# Fitting a minibinder to an acidic, partly oily surface

How does a protein grip a surface where acidic side chains sit beside oily ones? Hydrophobic groups gain from being covered, while carboxylates resist losing their water unless they get a polar partner in exchange. This site on a DUF1488 family protein from an unclassified Polaromonas poses both problems to a 67-residue minibinder.

Target sequence: MESQNVEDHGEWLSFSLSHAGTTIPVRISREAMEEFFGAVPGPDSLKKAYEGDAEMIHARAADMVVAGKSYTPENPLVLGMEDF

Starting binder: SPRTAEELRAEIARHRRPLRRIREMLAELAEREPSEDADRLRRAEEKHIAKLQRETAEAKRELRRAL

Computed backbone of the complex, before any changes:
Amino acid sequence: MESQNVEDHGEWLSFSLSHAGTTIPVRISREAMEEFFGAVPGPDSLKKAYEGDAEMIHARAADMVVAGKSYTPENPLVLGMEDF
Amino acid sequence: SPRTAEELRAEIARHRRPLRRIREMLAELAEREPSEDADRLRRAEEKHIAKLQRETAEAKRELRRAL
């Protein structure tokens, strides 16, 4: 059980990652979801792409968590084209 | 229903960059010290590359039938 609260915001996808006993808010750009995970234009496409590759997305996000850094909804872990 | 040749070529082309990036990531992971996060990422990347390779092979087969 590694993620919660998956939300499609149009230009990004957000979710919560459980990592090392903490909850990390994560945001992934639409561009990255389209390029690397097959998201198509249109509503709900980010959630569908996420569901298709959630294990990969979680593993990449977990690898990018900076130990000791505080992540908040206002300053989340952000993944873009450079991170996949 | 079968996709057009243009759609199939586009799908094959779209997989090119992700496949290259996954291969690069796997090479980098082979050089890192073992860790739970690195092992998890390696396994996830291996599953991801296998999926894209299957999709590419399927698209190529379908393209061949359309020609």

All structures and binding outcomes here are computed, and none is a laboratory measurement.

The binder's first helix meets target E35, F36 and F84, and its second runs along the target from G52 to D63. Each step makes substitutions in the running best, initially the starting design, and is compared with it. Residues belong to the binder unless marked as the target's.

## 1. What do P18->A and R40->F do?

Prediction: The pair is expected to be harmful. P18 in the first helix rests against target F36, and R40 in the second against target A59. The variant has no reliable modelled placement, so contacts cannot explain the loss. The starting design stays.

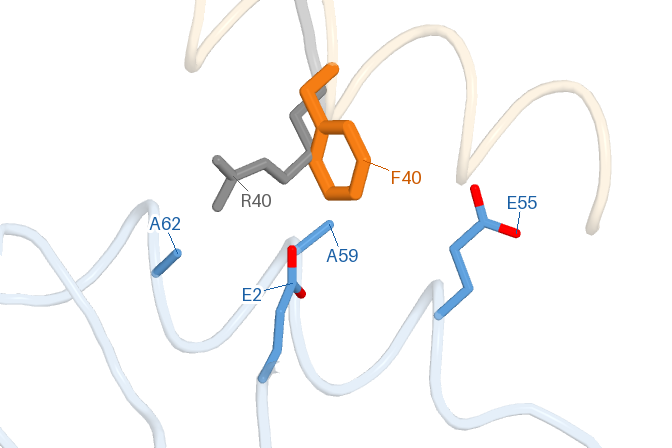
R40->F overlaid on the earlier pose, with the old side chain gray, the new one orange and target E2, E55, A59 and A62 blue. Only one of the repeated predictions is pictured each time, with dashes for its possible hydrogen bonds; the text follows the consensus of the predictions, so the two can differ.

## 2. How do R21->L and L41->D fare?

Prediction: This variant is predicted to bind worse and is dropped. R21 touches target F36 and F84 and hydrogen-bonds to the latter's backbone, while L41 covers target A59, R60 and D63. The new pose is uncertain, but leucine's side chain cannot make that bond, and aspartate may repel target D63.

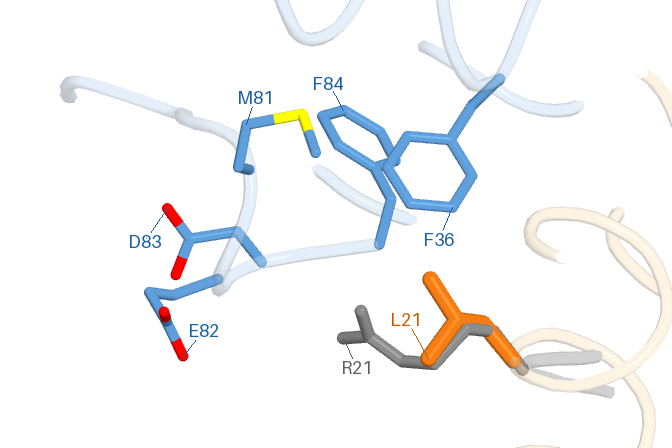
R21->L on the earlier pose, beside target F36 and M81 through F84.

## 3. What follows from R17->F and R32->K?

Prediction: Modelled binding gets worse, so neither is kept. R17 forms a salt bridge with target E35, and R32, in the loop between the helices, forms one with target D63. No dependable pose emerges. Removing one charge and shortening the other's reach may weaken both pairings.

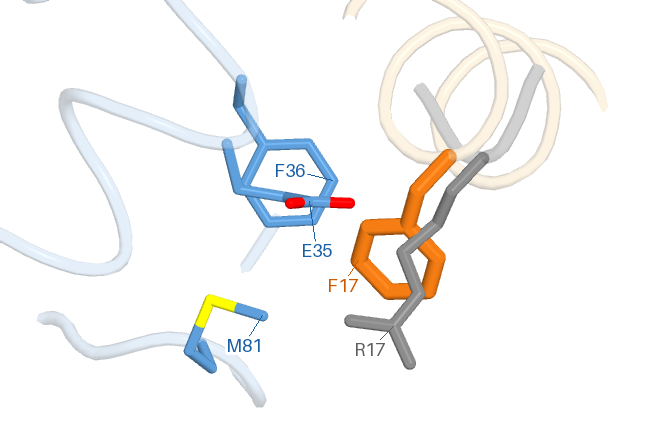
R17->F on the earlier pose, near target E35, F36 and M81.

## 4. What about R32->E with A44->T?

Prediction: Together they are predicted to be harmful and are discarded. Glutamate puts a like charge where R32 pairs with target D63, and branched threonine could crowd the spot where A44 meets target E55 and M56. Both explanations are inferences, since the variant's placement is unclear.

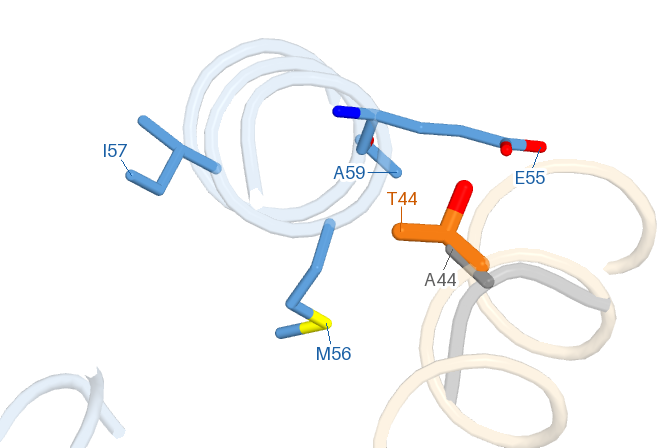
A44->T on the earlier pose, among target E55, M56, I57 and A59.

## 5. How do D37->T and K51->G affect binding?

Prediction: Worse binding is expected, and the running best stands. D37 only grazes target H19, A62 and D63, whereas K51 bonds to the backbone of target G52 and pairs with target D53. The new contacts are unresolved, but glycine has no side chain to do lysine's work.

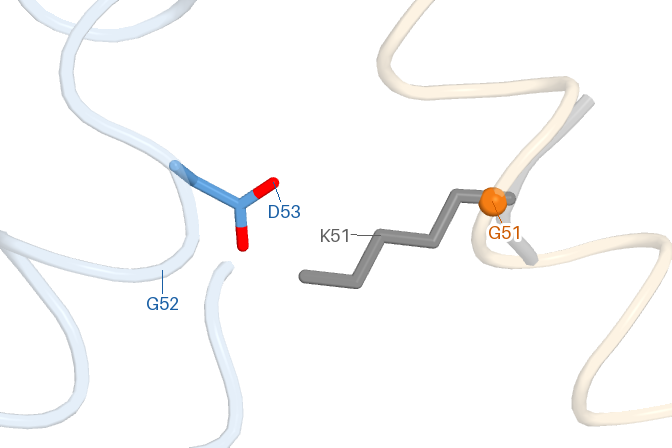
K51->G on the earlier pose, with target G52 and D53.

## 6. What changes with M25->E and E45->V?

Prediction: The pair is predicted to be harmless, binding about as well as before. M25 scarcely reaches target R60, while E25 makes a salt bridge to it. V45 keeps the contact E45 has with target M56, and H48 gains a hydrogen bond to target D53. These polar links may only repay the cost of shedding water. The starting design remains the running best.

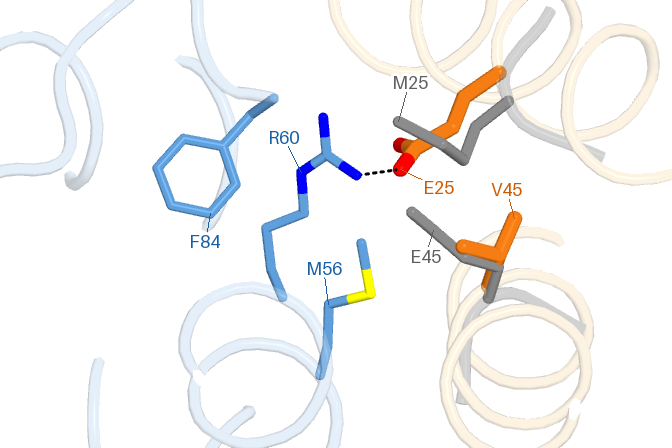
M25->E and E45->V with target M56, R60 and F84.

## 7. Where do R21->I and E45->D lead?

Prediction: They are expected to be harmful and are set aside. Isoleucine cannot reproduce the bond from R21 to the backbone of target F84. Aspartate keeps the charge of E45 but offers less carbon surface to target M56. Either could matter, and no trustworthy pose helps to decide.

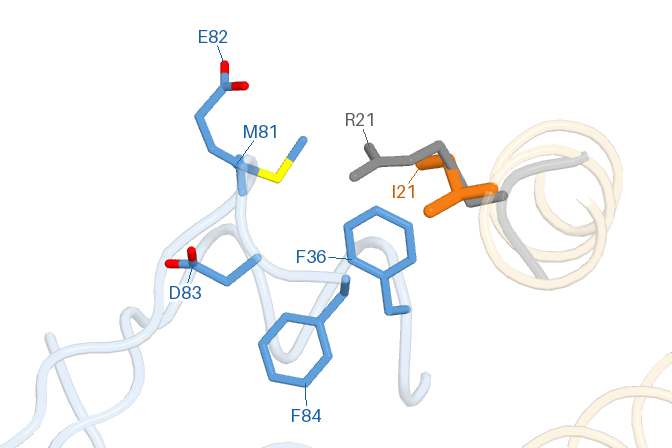
R21->I on the earlier pose, facing target F36 and M81 through F84.

## 8. What is the effect of L41->F and K51->R?

Prediction: The design is predicted to bind worse and is not kept. A rigid ring may not fit where L41 meets target A59, R60 and D63, and arginine may miss lysine's geometry at target G52 and D53. The bound arrangement is uncertain.

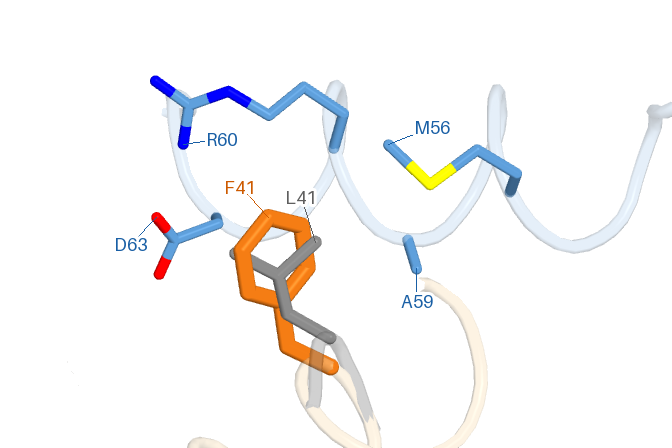
L41->F on the earlier pose, against target M56, A59, R60 and D63.

## 9. How do P18->W and H48->L turn out?

Prediction: Computed binding is worse, so both are dropped. Tryptophan adds considerable bulk where P18 meets target F36. H48 hydrogen-bonds to that residue's backbone and lies against target F37 and M56, and leucine has neither its polar atoms nor its flat ring. Without a reliable pose, the cause stays open.

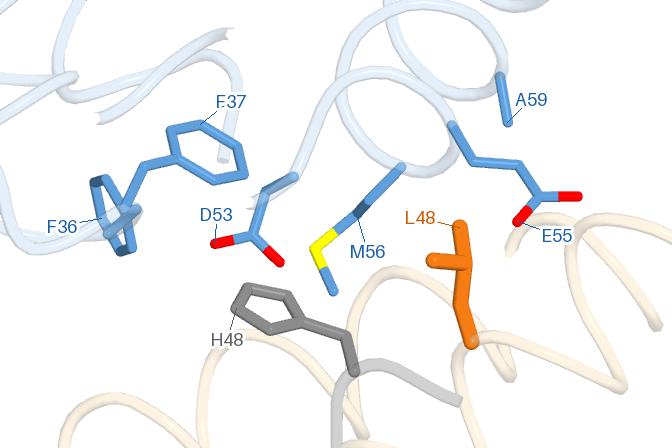
H48->L among target F36, F37, D53 and M56.

## 10. What do R32->Q and K47->R bring?

Prediction: This combination is expected to be harmful and is left behind. Neutral glutamine cannot keep the salt bridge to target D63. K47 lies against target E55 and pairs with its charge, which arginine could do in principle, but the variant cannot be placed well enough to tell.

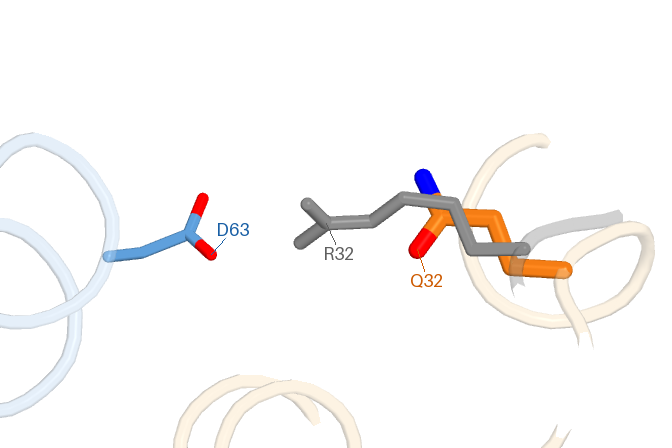
R32->Q on the earlier pose, opposite target D63.

## 11. What happens with R32->K and K47->R?

Prediction: The swap is predicted to bind worse and is not adopted. Both positions stay positive, yet no convincing pose survives. The original bridges to target D63 and E55 may depend on side-chain length and shape as well as charge.

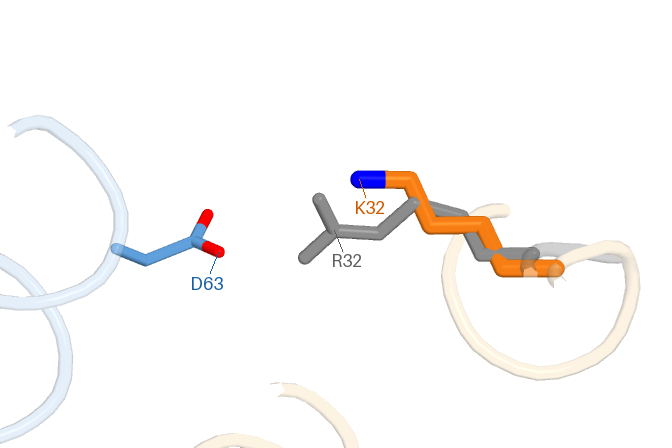
R32->K on the earlier pose, opposite target D63.

## 12. How does R32->Y combine with H48->L?

Prediction: The pair is modelled as harmful, leaving the running best unchanged. Tyrosine removes the charge facing target D63, and leucine removes the ring beside target F37 and M56. Either loss is a plausible cause, though the new geometry is unsettled.

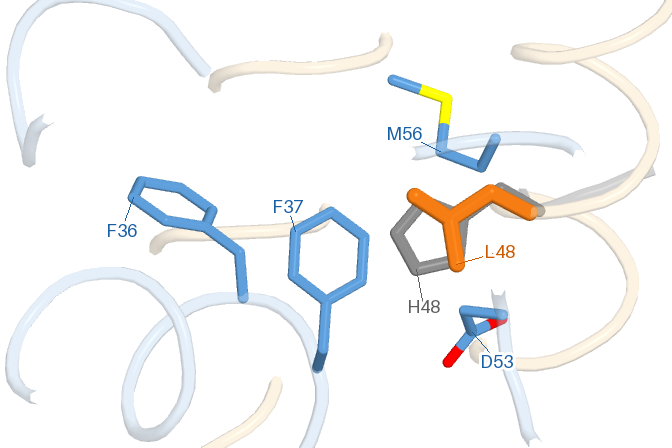
H48->L on the earlier pose, with target F36, F37, D53 and M56.

## 13. What comes of K47->R and H48->W?

Prediction: Binding is expected to be worse, and neither carries forward. Tryptophan's double ring may be too large for histidine's place by target F37 and M56, or arginine may disturb the bridge to target E55. The pose is too doubtful to separate these ideas.

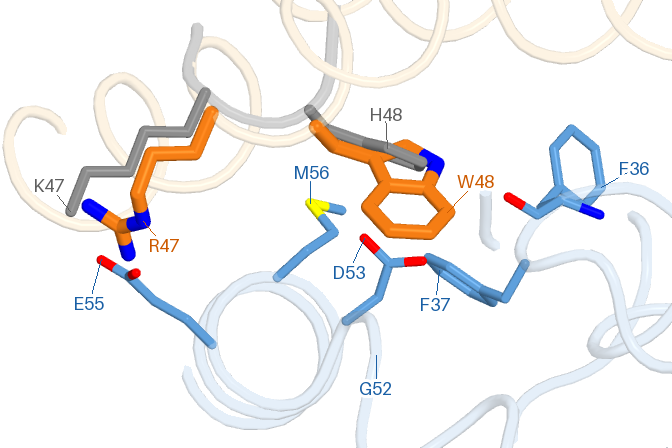
H48->W and K47->R on the earlier pose, near target F36, F37, D53, E55 and M56.

## 14. What difference do M25->L and A44->V make?

Prediction: They are predicted to be harmful and are discarded. M25 only brushes target R60, while A44 sits directly against target E55 and M56. No firm pose results, but valine, like threonine in step 4, branches near the backbone and may fit this helical position poorly.

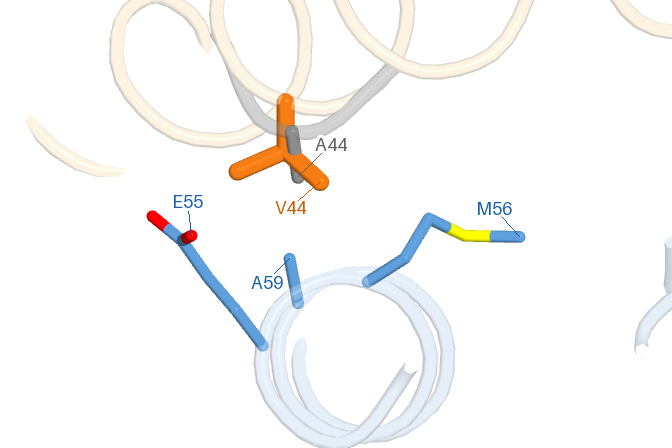
A44->V beside target E55, M56 and A59.

## 15. How do R40->F and E45->A fare?

Prediction: This design is predicted to bind far better and becomes the running best. Where R40 touches target A59, F40 spreads across target M1, E55 and A59. A45 retains the contact with target M56. Elsewhere, M25 now reaches target M56, and D37 rests against target H19 and hydrogen-bonds to it.

The ring may bury more surface, while alanine may spare the cost of holding a charge beside methionine. Neither can take sole credit. R40->F also appears in the unsuccessful step 1, so the accompanying substitution matters.

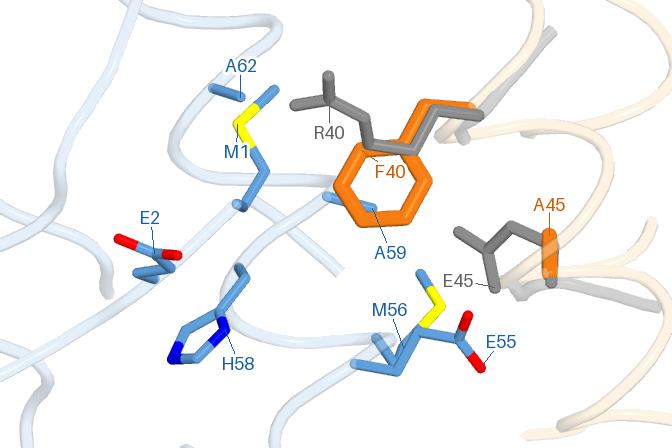
R40->F and E45->A with target M1, E55, M56 and A59.

## 16. What follows from R21->M and M25->H?

Prediction: The pair is expected to be very harmful, so the step 15 design stays. There, R21 hydrogen-bonds to the backbone of target M81, E82 and F84, and M25 leans on target M56. The variant lacks a credible pose. Methionine cannot replace those bonds, and histidine may suit the oily contact less well.

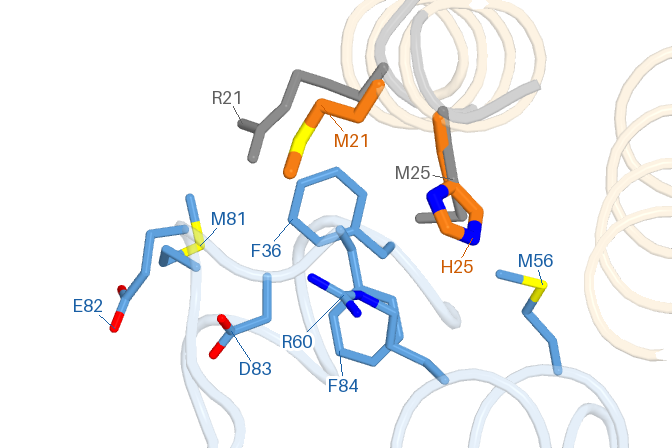
R21->M and M25->H on the earlier pose, with target F36, M56, R60 and M81 through F84.

## 17. What do R32->N and A44->K do?

Prediction: The variant is predicted to bind far worse and is dropped. K44 keeps alanine's contacts with target E55 and M56, reaches target A59 and adds a salt bridge to target E55. However, N32 loses the bridge to target D63 and finds no steady partner. Packing also disappears between R21 and target F84, D37 and target H19, and F40 and target E55. The new bridge apparently cannot offset these scattered losses.

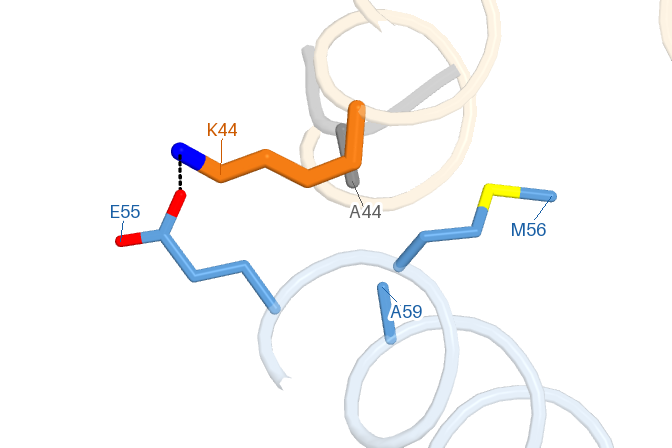
A44->K beside target E55, M56 and A59.

## 18. What happens with P18->A and H48->F?

Prediction: Together they are predicted to be helpful, and both join the running best. A18 touches target F36 as proline does. F48 keeps histidine's contacts with target F37, D53 and M56, giving up the hydrogen bond H48 makes to target D53 in the step 15 design. I22 gains packing against target F84 and D37 against target D63, while R17 loses its packing against target E35.

Phenylalanine may better suit its oily neighbors, and alanine may steady the first helix, but their effects are not isolated.

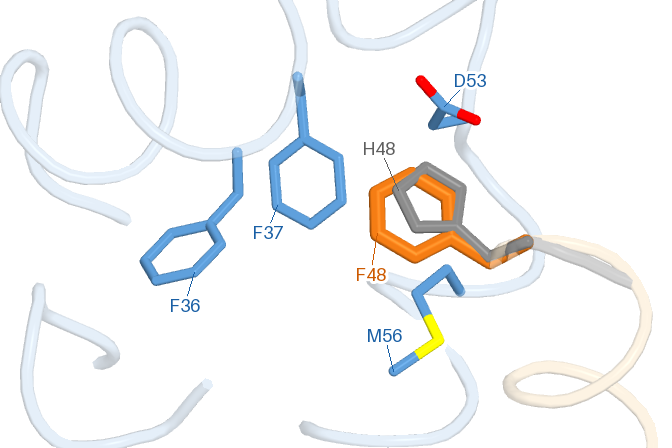
H48->F among target F36, F37, D53 and M56.

## 19. How do L41->F and K47->Y affect binding?

Prediction: Far worse binding is expected, and neither is kept. Tyrosine cannot form the salt bridge from K47 to target E55, and phenylalanine may, as in step 8, crowd leucine's place against target A59, R60 and D63. There is no dependable pose to confirm either cause.

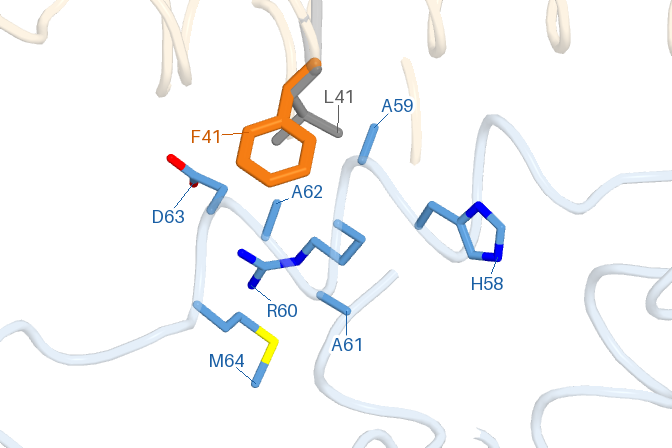
L41->F on the earlier pose, along target H58 through M64.

## What this target wants from a binder

The overall best is the step 18 design, carrying P18->A, R40->F, E45->A and H48->F. It is predicted to bind far better than the start, with a confidently modelled interface.

Final binder: SPRTAEELRAEIARHRRALRRIREMLAELAEREPSEDADFLRRAAEKFIAKLQRETAEAKRELRRAL

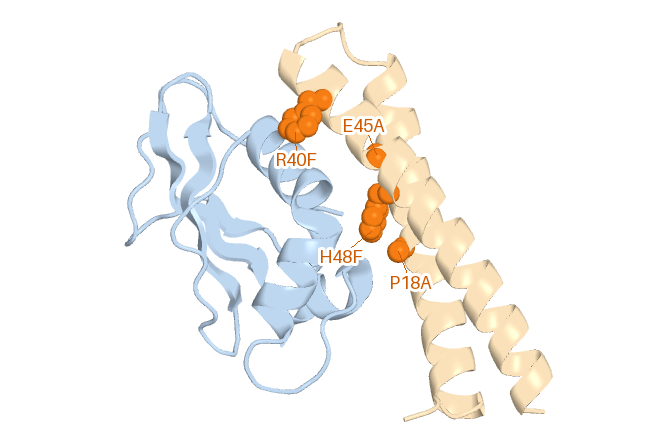
The final complex, with the target pale blue, the binder pale orange and side chains that differ from the start as orange spheres.

The predictions favor a hydrophobic face on the second helix, with carefully matched sizes. F40 covers target M1, E55 and A59, L41 meets target A59, R60 and D63, and F48 lies against target F37 and M56. Between them, small alanines at 44 and 45 sit against target M56. From the first helix, A18 touches target F36, while I22 and M25 cover target F84.

Around this face, the predictions favor keeping the polar partners: R17 for target E35, R32 for target D63, K47 for target E55, K51 for target D53, D37 for target H19, and R21 for the target's C-terminal backbone.

They argue against replacing R21 or R32, enlarging A44, putting aspartate or phenylalanine at 41, and using leucine or tryptophan at 48. These cautions all come from paired substitutions, so they depend on context: P18->A and R40->F are predicted to be harmful together in the starting design, yet both belong to the best one.